Designing a minibinder for a Thermoprotei PIN domain

The binder in this study covered a mostly helical face of a PIN-domain nucleic acid-binding protein from Thermoprotei. The surface mixed leucines and alanines with charged side chains, and took in nearby loops and strands.

The target sequence: MRVVVDASVVVKWAVPEPYSQEARKLRNDHLLGRVKAVAPPCLWLEVASALREYVIRGVLPNDKALTAAELLYQTEVEIEEVDPRQVLATALKHGVTTYDAAYVYLAEKHNTLLYTADEKLLKHPKARHIKDY

The starting binder, 91 residues long: STPEERIEAGMGEAAEKIDELLEDPEFRKNFLKFLDSMKAGGKRYKAFKREIGVSEDADADAISDEDQKKFVKEELMRRARPKVKQDVYFN

Co-folded model of the target and the binder:
């Protein structure tokens, strides 16, 4: 079974934030092969951006952010290329950015759920808050 | 807890179950089928099949229990306790 994950979920695998328990349950299911976590190619840059913000705020040292990024990459979330034309169509249909639309597009394409901690995405029929995992 | 401690604890939670799961043939077969669907894990699984002398297209039934346990354990350990720390230390 596939699930789509975004950076708000993946960062919680490494950083103590609300709903980290639920996010780690999804990660463990992915590690054990119970679910296949998928994401568009922008996932890892978005994760890196979130970790950088944590460093700028003085909560996470540089070397630990680099280690966290490597550990998160090693979970092997499946990166799936997306057709930019289909992503644009999805963005226009739902009134969202193309970056958000890439995740929504994959969830629609596979007829599966997008797990997110971003409440703005929850208006979409395929989106579920990570707290409900 | 520190971010490091949470990373290690999260990876360790998956590892706690590895020995129990390895004894279950249905888990091993389902996990190997899952690996066939993955890009990186699928490549490693095909390479393992070549190493033990079976067809890359063979399913788990062509692989002994001993070889299944060995490879599945290595894959679960990679996913739960990654080599990233070792690679970082060698940079």
């Amino acid at each position: 079974m596939r699930v789509v994950v975004d950076a708000s979920v993946v960062v919680k695998w490494a950083v103590p934030e609300p709903y980290s328990q639920e996010a780690r349950k999804l990660r463990n299911d992915h590690l054990l092969g119970r679910v296949k976590a998928v994401a568009p190619p922008c996932l890892w840059l978005e994760v890196a951006s979130a970790l950088r913000e944590y460093v700028i705020r003085g909560v996470l040292p540089n070397d630990k952010a680099l280690t966290a990024a490597e550990l998160l990459y090693q979970t092997e979330v499946e990166i799936e290329e997306v057709d930019p034309r289909q992503v644009l169509a999805t963005a226009l249909k739902h009134g969202v950015t193309t970056y958000d639309a890439a995740y929504v597009y994959l969830a629609e394409k596979h007829n599966t759920l997008l797990y997110t901690a971003d409440e703005k995405l929850l208006k979409h029929p395929k989106a579920r808050h990570i707290k409900d995992y | 807890s520190t971010p490091e401690e949470r990373i290690e604890a999260g990876m360790g939670e998956a590892a706690e179950k590895i020995d129990e799961l390895l004894e279950d043939p249905e888990f091993r077969k389902n996990f190997l089928k899952f690996l066939d669907s993955m890009k990186a894990g699928g490549k490693r699984y095909k390479a393992f099949k070549r190493e033990i002398g079976v067809s890359e297209d063979a399913d788990a039934d062509a692989i002994s229990d001993e070889d299944q346990k060995k490879f599945v354990k290595e894959e679960l350990m990679r996913r739960a306790r990654p080599k990233v720390k070792q690679d970082v230390y060698f940079n």

Every structure and outcome here was computed, and nothing was measured. Each variant was compared with the template, meaning the best design up to that point. Edits always refer to binder residues.

The first variant combined M38R, in a loop, with R44K, in helix 3. The starting design had no reliable placement on the target, so neither old residue had known partners. The variant behaved as a compromised binder in the prediction. It too lacked a clear placement, leaving no contacts to explain the drop.

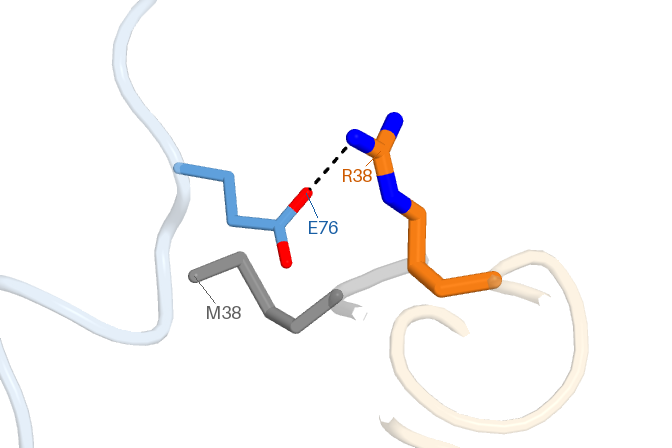
M38R near target E76, with the old side chain gray, the new one orange and target residues blue. Only one of the repeated predictions is pictured each time, with dashes for its possible hydrogen bonds; the text counts only contacts that most of the models share.

E26K reversed a charge in helix 2, again with no known partners. The model flagged it as probably tighter, and it became the template. The binder now had a defined pose, yet K26 made no lasting contact with the target. Any benefit was presumably indirect, perhaps through overall charge or the binder's own fold.

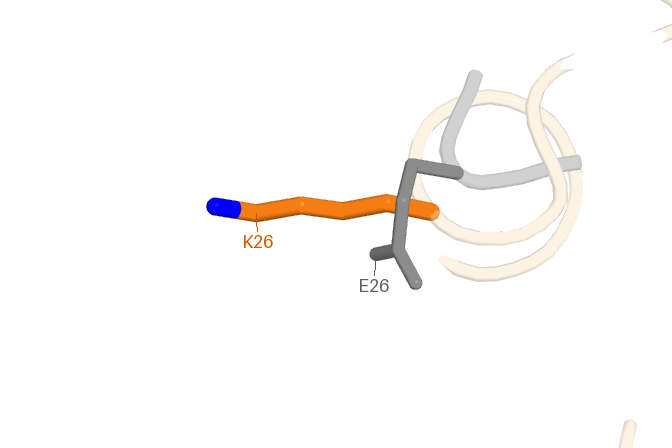
E26K, with no target residue near enough to draw.

A14N changed a helix 1 alanine that rested against target L32. After this edit, the binder was predicted to bind more loosely. The asparagine only grazed target Q21 and the pose shifted, trading several helix 1 contacts for others at target L32, T67 and L71. A larger, polar side chain may have been a poor neighbor for the leucine.

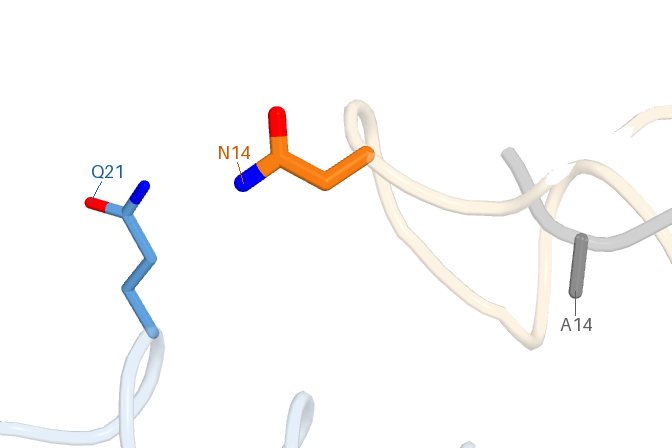
A14N beside target Q21.

P3E replaced a helix 1 proline lying against target K64 and A68. In the model, this variant behaved as a badly compromised binder. The pose became uncertain, suggesting that the compact, nonpolar ring had offered something glutamate could not, even with a lysine nearby.

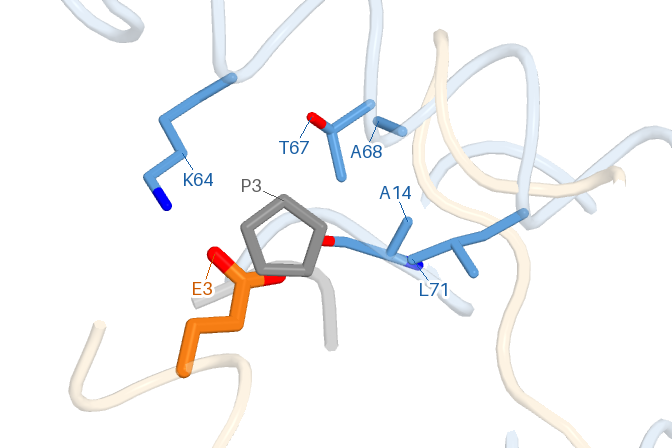
P3E with target A14, K64, T67, A68 and L71.

R79A shortened a helix 4 arginine that hydrogen-bonded to the backbone of target H30 and L31, leaned on L31 and formed a salt bridge with E76. It was flagged as probably much looser in the prediction. No dependable pose remained. Alanine has neither the reach nor the polar groups for those interactions, so the arginine had likely been an anchor.

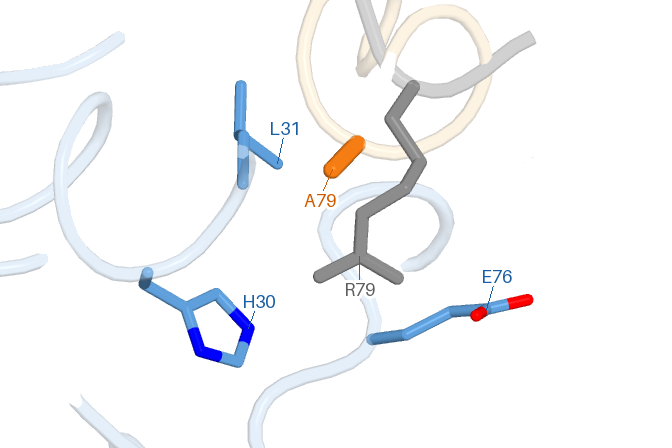
R79A with target H30, L31 and E76.

V84W enlarged a helix 4 valine that sat against target T67 and L71. With it, the binder was expected to bind more loosely. Its placement was again unclear, possibly because tryptophan was too bulky for the space.

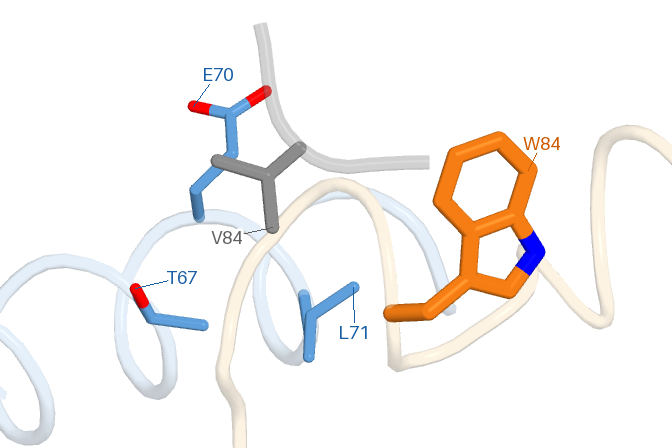
V84W with target T67, E70 and L71.

F31M swapped out a helix 2 phenylalanine that pressed on target L32. The variant came out as a much weaker predicted binder, with no settled pose. Methionine is also hydrophobic, so the ring's flat, rigid shape may have been what counted.

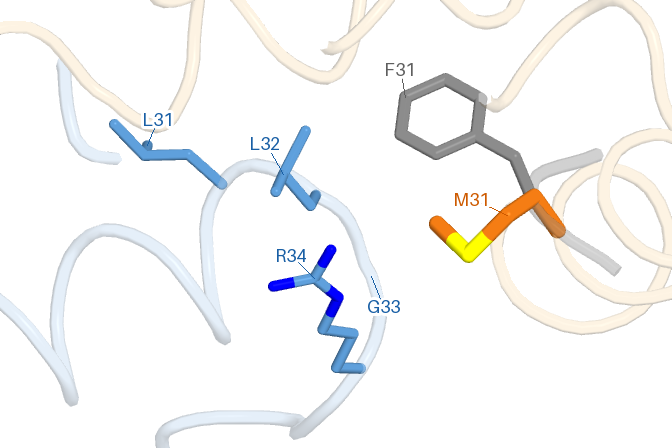
F31M with target L31, L32, G33 and R34.

K83R altered a helix 4 lysine that made a backbone hydrogen bond to target Q74. The model marked it as probably far tighter, and it became the template. R83 lay against target R27 and L31, and the pose shifted. Helix 1 gave up contacts with target K64, P16 and L31, while binder F31, L76 and K85 gained target G33, L32 and L71, respectively. Since the charge was unchanged, arginine's broad, flat tip may have favored the new arrangement.

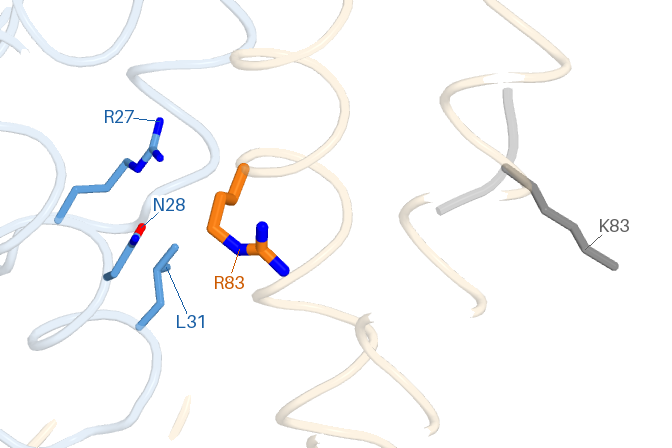
K83R with target R27, N28 and L31.

F34H and R79I came together. Binder F34, in helix 2, touched target G33 and K36, and R79 still held target H30, L31 and E76. After these edits, predicted binding was far looser. H34 kept both neighbors, but I79 retained only the nonpolar contact with L31, and binder F31 and L76 lost their recent gains. Losing arginine's polar bonds would fit the R79A result, though the histidine may share the blame.

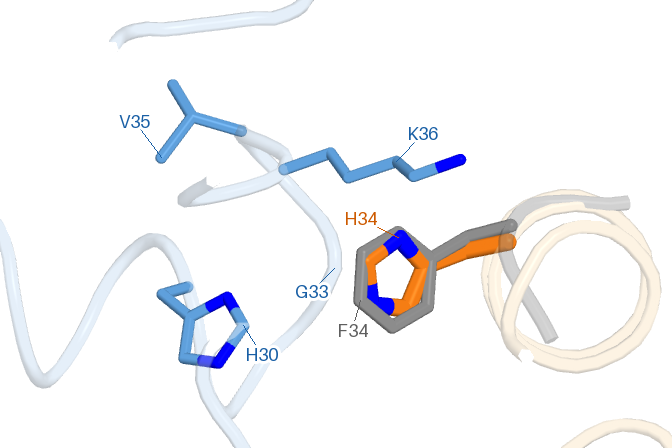
F34H with target H30, G33, V35 and K36.

K85F and D87E changed two helix 4 residues, one resting on target L71 and the other salt-bridged to target R27. The modelled variant behaved as a binder equivalent to the template, and was not kept. Both new residues inherited the old interactions, which may explain why small rearrangements nearby made little difference.

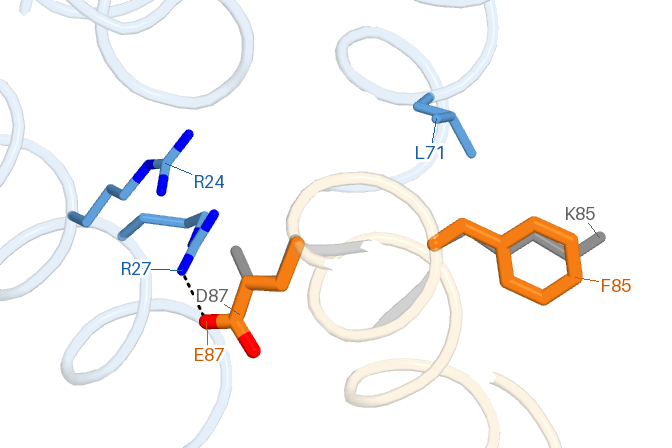
D87E and K85F with target R24, R27 and L71.

Q86L and Y89L also lay in helix 4. Q86 touched target L71 and hydrogen-bonded to its backbone and to R27, while Y89 lay on target T67 and L71 and made a backbone hydrogen bond to K64. The pair was flagged as probably tighter in the model, and both edits entered the template. L86 nestled among target A14, L71 and L72, whereas L89 kept only the backbone bond. Filling that hydrophobic patch plausibly outweighed the lost hydrogen bonds, although neither edit was tested alone.

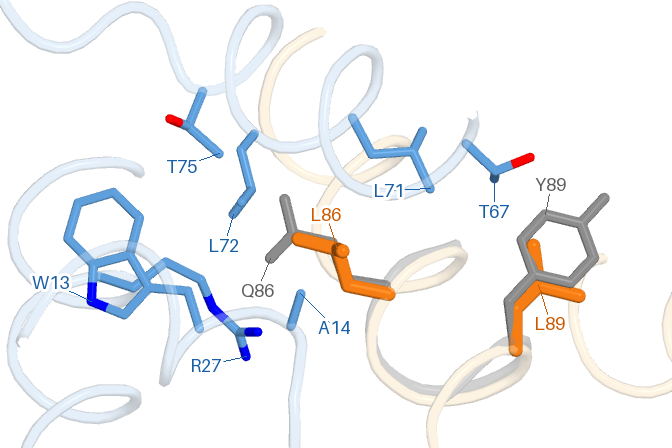
Q86L and Y89L with target W13, A14, R27, T67, L71, L72 and T75.

L86P put proline in place of the leucine among target A14, L71 and L72. The binder was then predicted to bind much more loosely. P86 had no stable partner and the pose moved, with binder R83, K85 and D87 losing contacts as helix 1 returned to target K64 and A68. Proline lacks a backbone amide hydrogen, so it may have distorted the helix as well as vacating the patch.

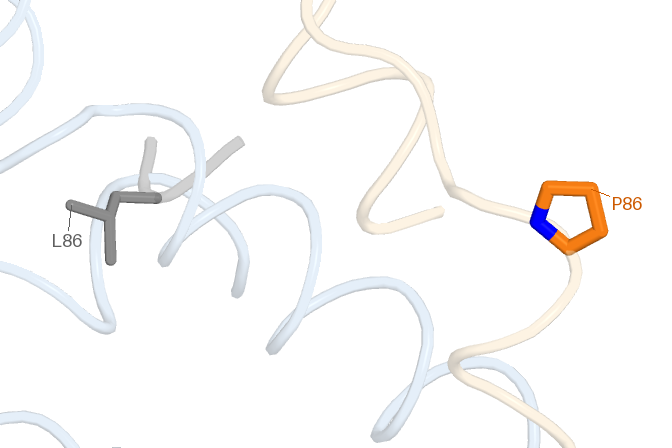
Close-up of L86P.

L86V placed a shorter, branched side chain at the same patch. This variant behaved like the template in the prediction, and leucine stayed. Valine reached target A14 and L71 but not L72, which suggested that partial hydrophobic coverage was enough.

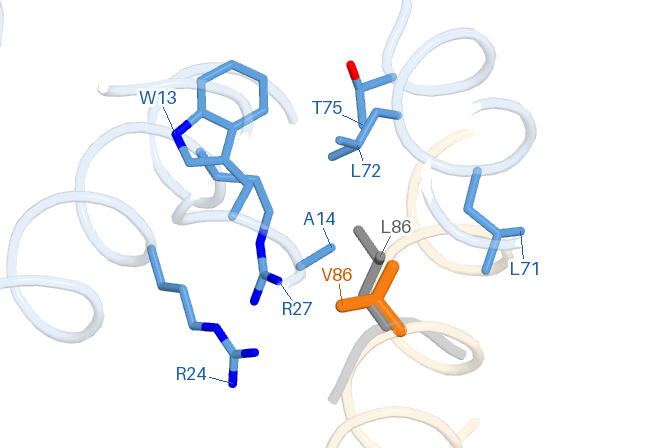
L86V with target W13, A14, R24, R27, L71, L72 and T75.

R83Y was paired with N91Q, at the binder's tail. R83 lay on target R27 and L31, and N91 hydrogen-bonded to target R24. The model rated the pair probably indistinguishable from the template, which was retained. Y83 kept both neighbors and added target T75, while Q91 made no steady contact and binder R79 lost its salt bridge. A flat side chain may matter more than charge at 83, though gains and losses could have cancelled.

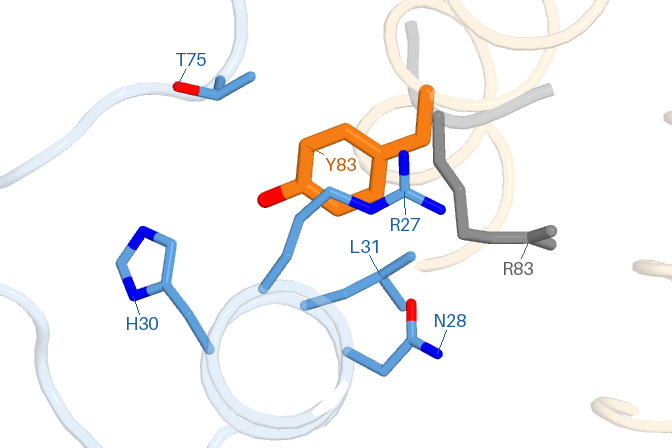
R83Y with target R27, N28, H30, L31 and T75.

F27L and L86S changed a helix 2 phenylalanine that only brushed target L32, and the leucine at target A14, L71 and L72. Afterward, the binder was expected to bind far more loosely. Binder L27 had no consistent partner, S86 hydrogen-bonded to the backbone of target W13, and the R79 salt bridge disappeared. Serine likely left the hydrophobic patch uncovered, but F27L may also have contributed.

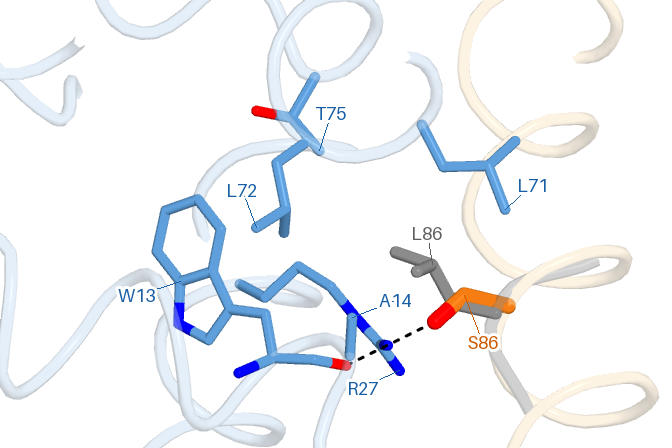
L86S with target W13, A14, R27, L71, L72 and T75.

D87W removed the aspartate salt-bridged to target R27. The variant behaved as an equivalent binder in the model, and was set aside. Tryptophan lay against target R24 instead, while binder N91 lost its bond to that arginine. The salt bridge seemed dispensable, or the new contact made up for it.

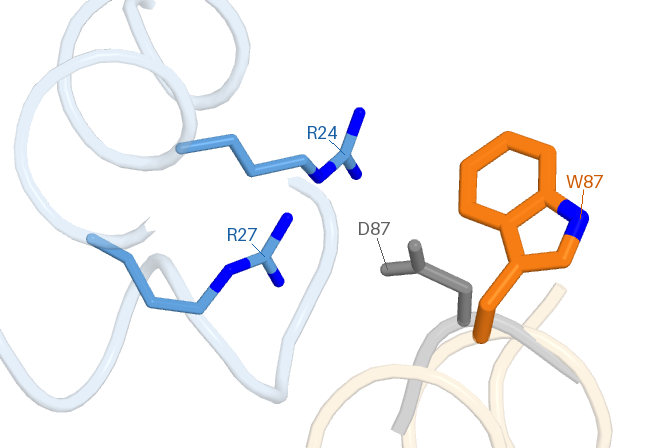
D87W with target R24 and R27.

L21A trimmed a helix 1 leucine at the very edge of target L32 and R34. Its predicted binding was probably no different, and the template stood. The alanine made no regular contact, consistent with a position that had contributed little.

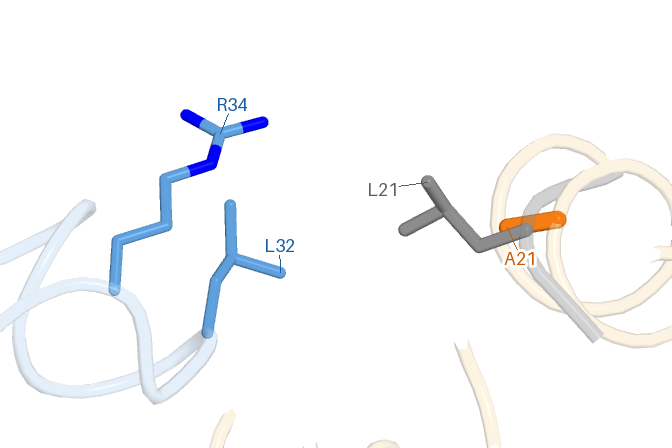
L21A with target L32 and R34.

The best design overall carried E26K, K83R, Q86L and Y89L. It was predicted to bind far better than the start, with a confidently modelled interface.

Its sequence: STPEERIEAGMGEAAEKIDELLEDPKFRKNFLKFLDSMKAGGKRYKAFKREIGVSEDADADAISDEDQKKFVKEELMRRARPRVKLDVLFN

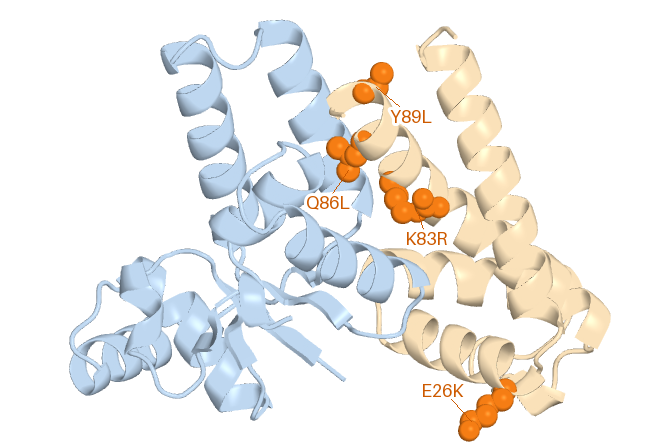
The final complex, with the target pale blue, the binder pale orange and side chains that differ from the start as orange spheres.

For this target, the predictions favored an interface led by binder helix 4. They preferred arginine at 79, reaching the backbone of target H30 and L31 and the charge of E76, and a large, flat side chain at 83, against target R27 and L31. Position 86 suited leucine or valine at target A14 and L71. In helix 2, phenylalanine was favored at 31, on target L32 and G33. The final model also placed binder F90 among target A14, L60, K64, T67 and A68, and binder F34, M38, K39 and R44 along the target's K36 and E76 to I79, though none of these was tested alone. Lysine at 26 helped without an evident contact, while 21, 85 and 87 tolerated the changes tried.

The predictions argued against removing R79 or the ring at 31, and against proline or, less certainly, serine at 86. They also disfavored glutamate at 3, asparagine at 14 and tryptophan at 84, although those were tried only in the earlier pose.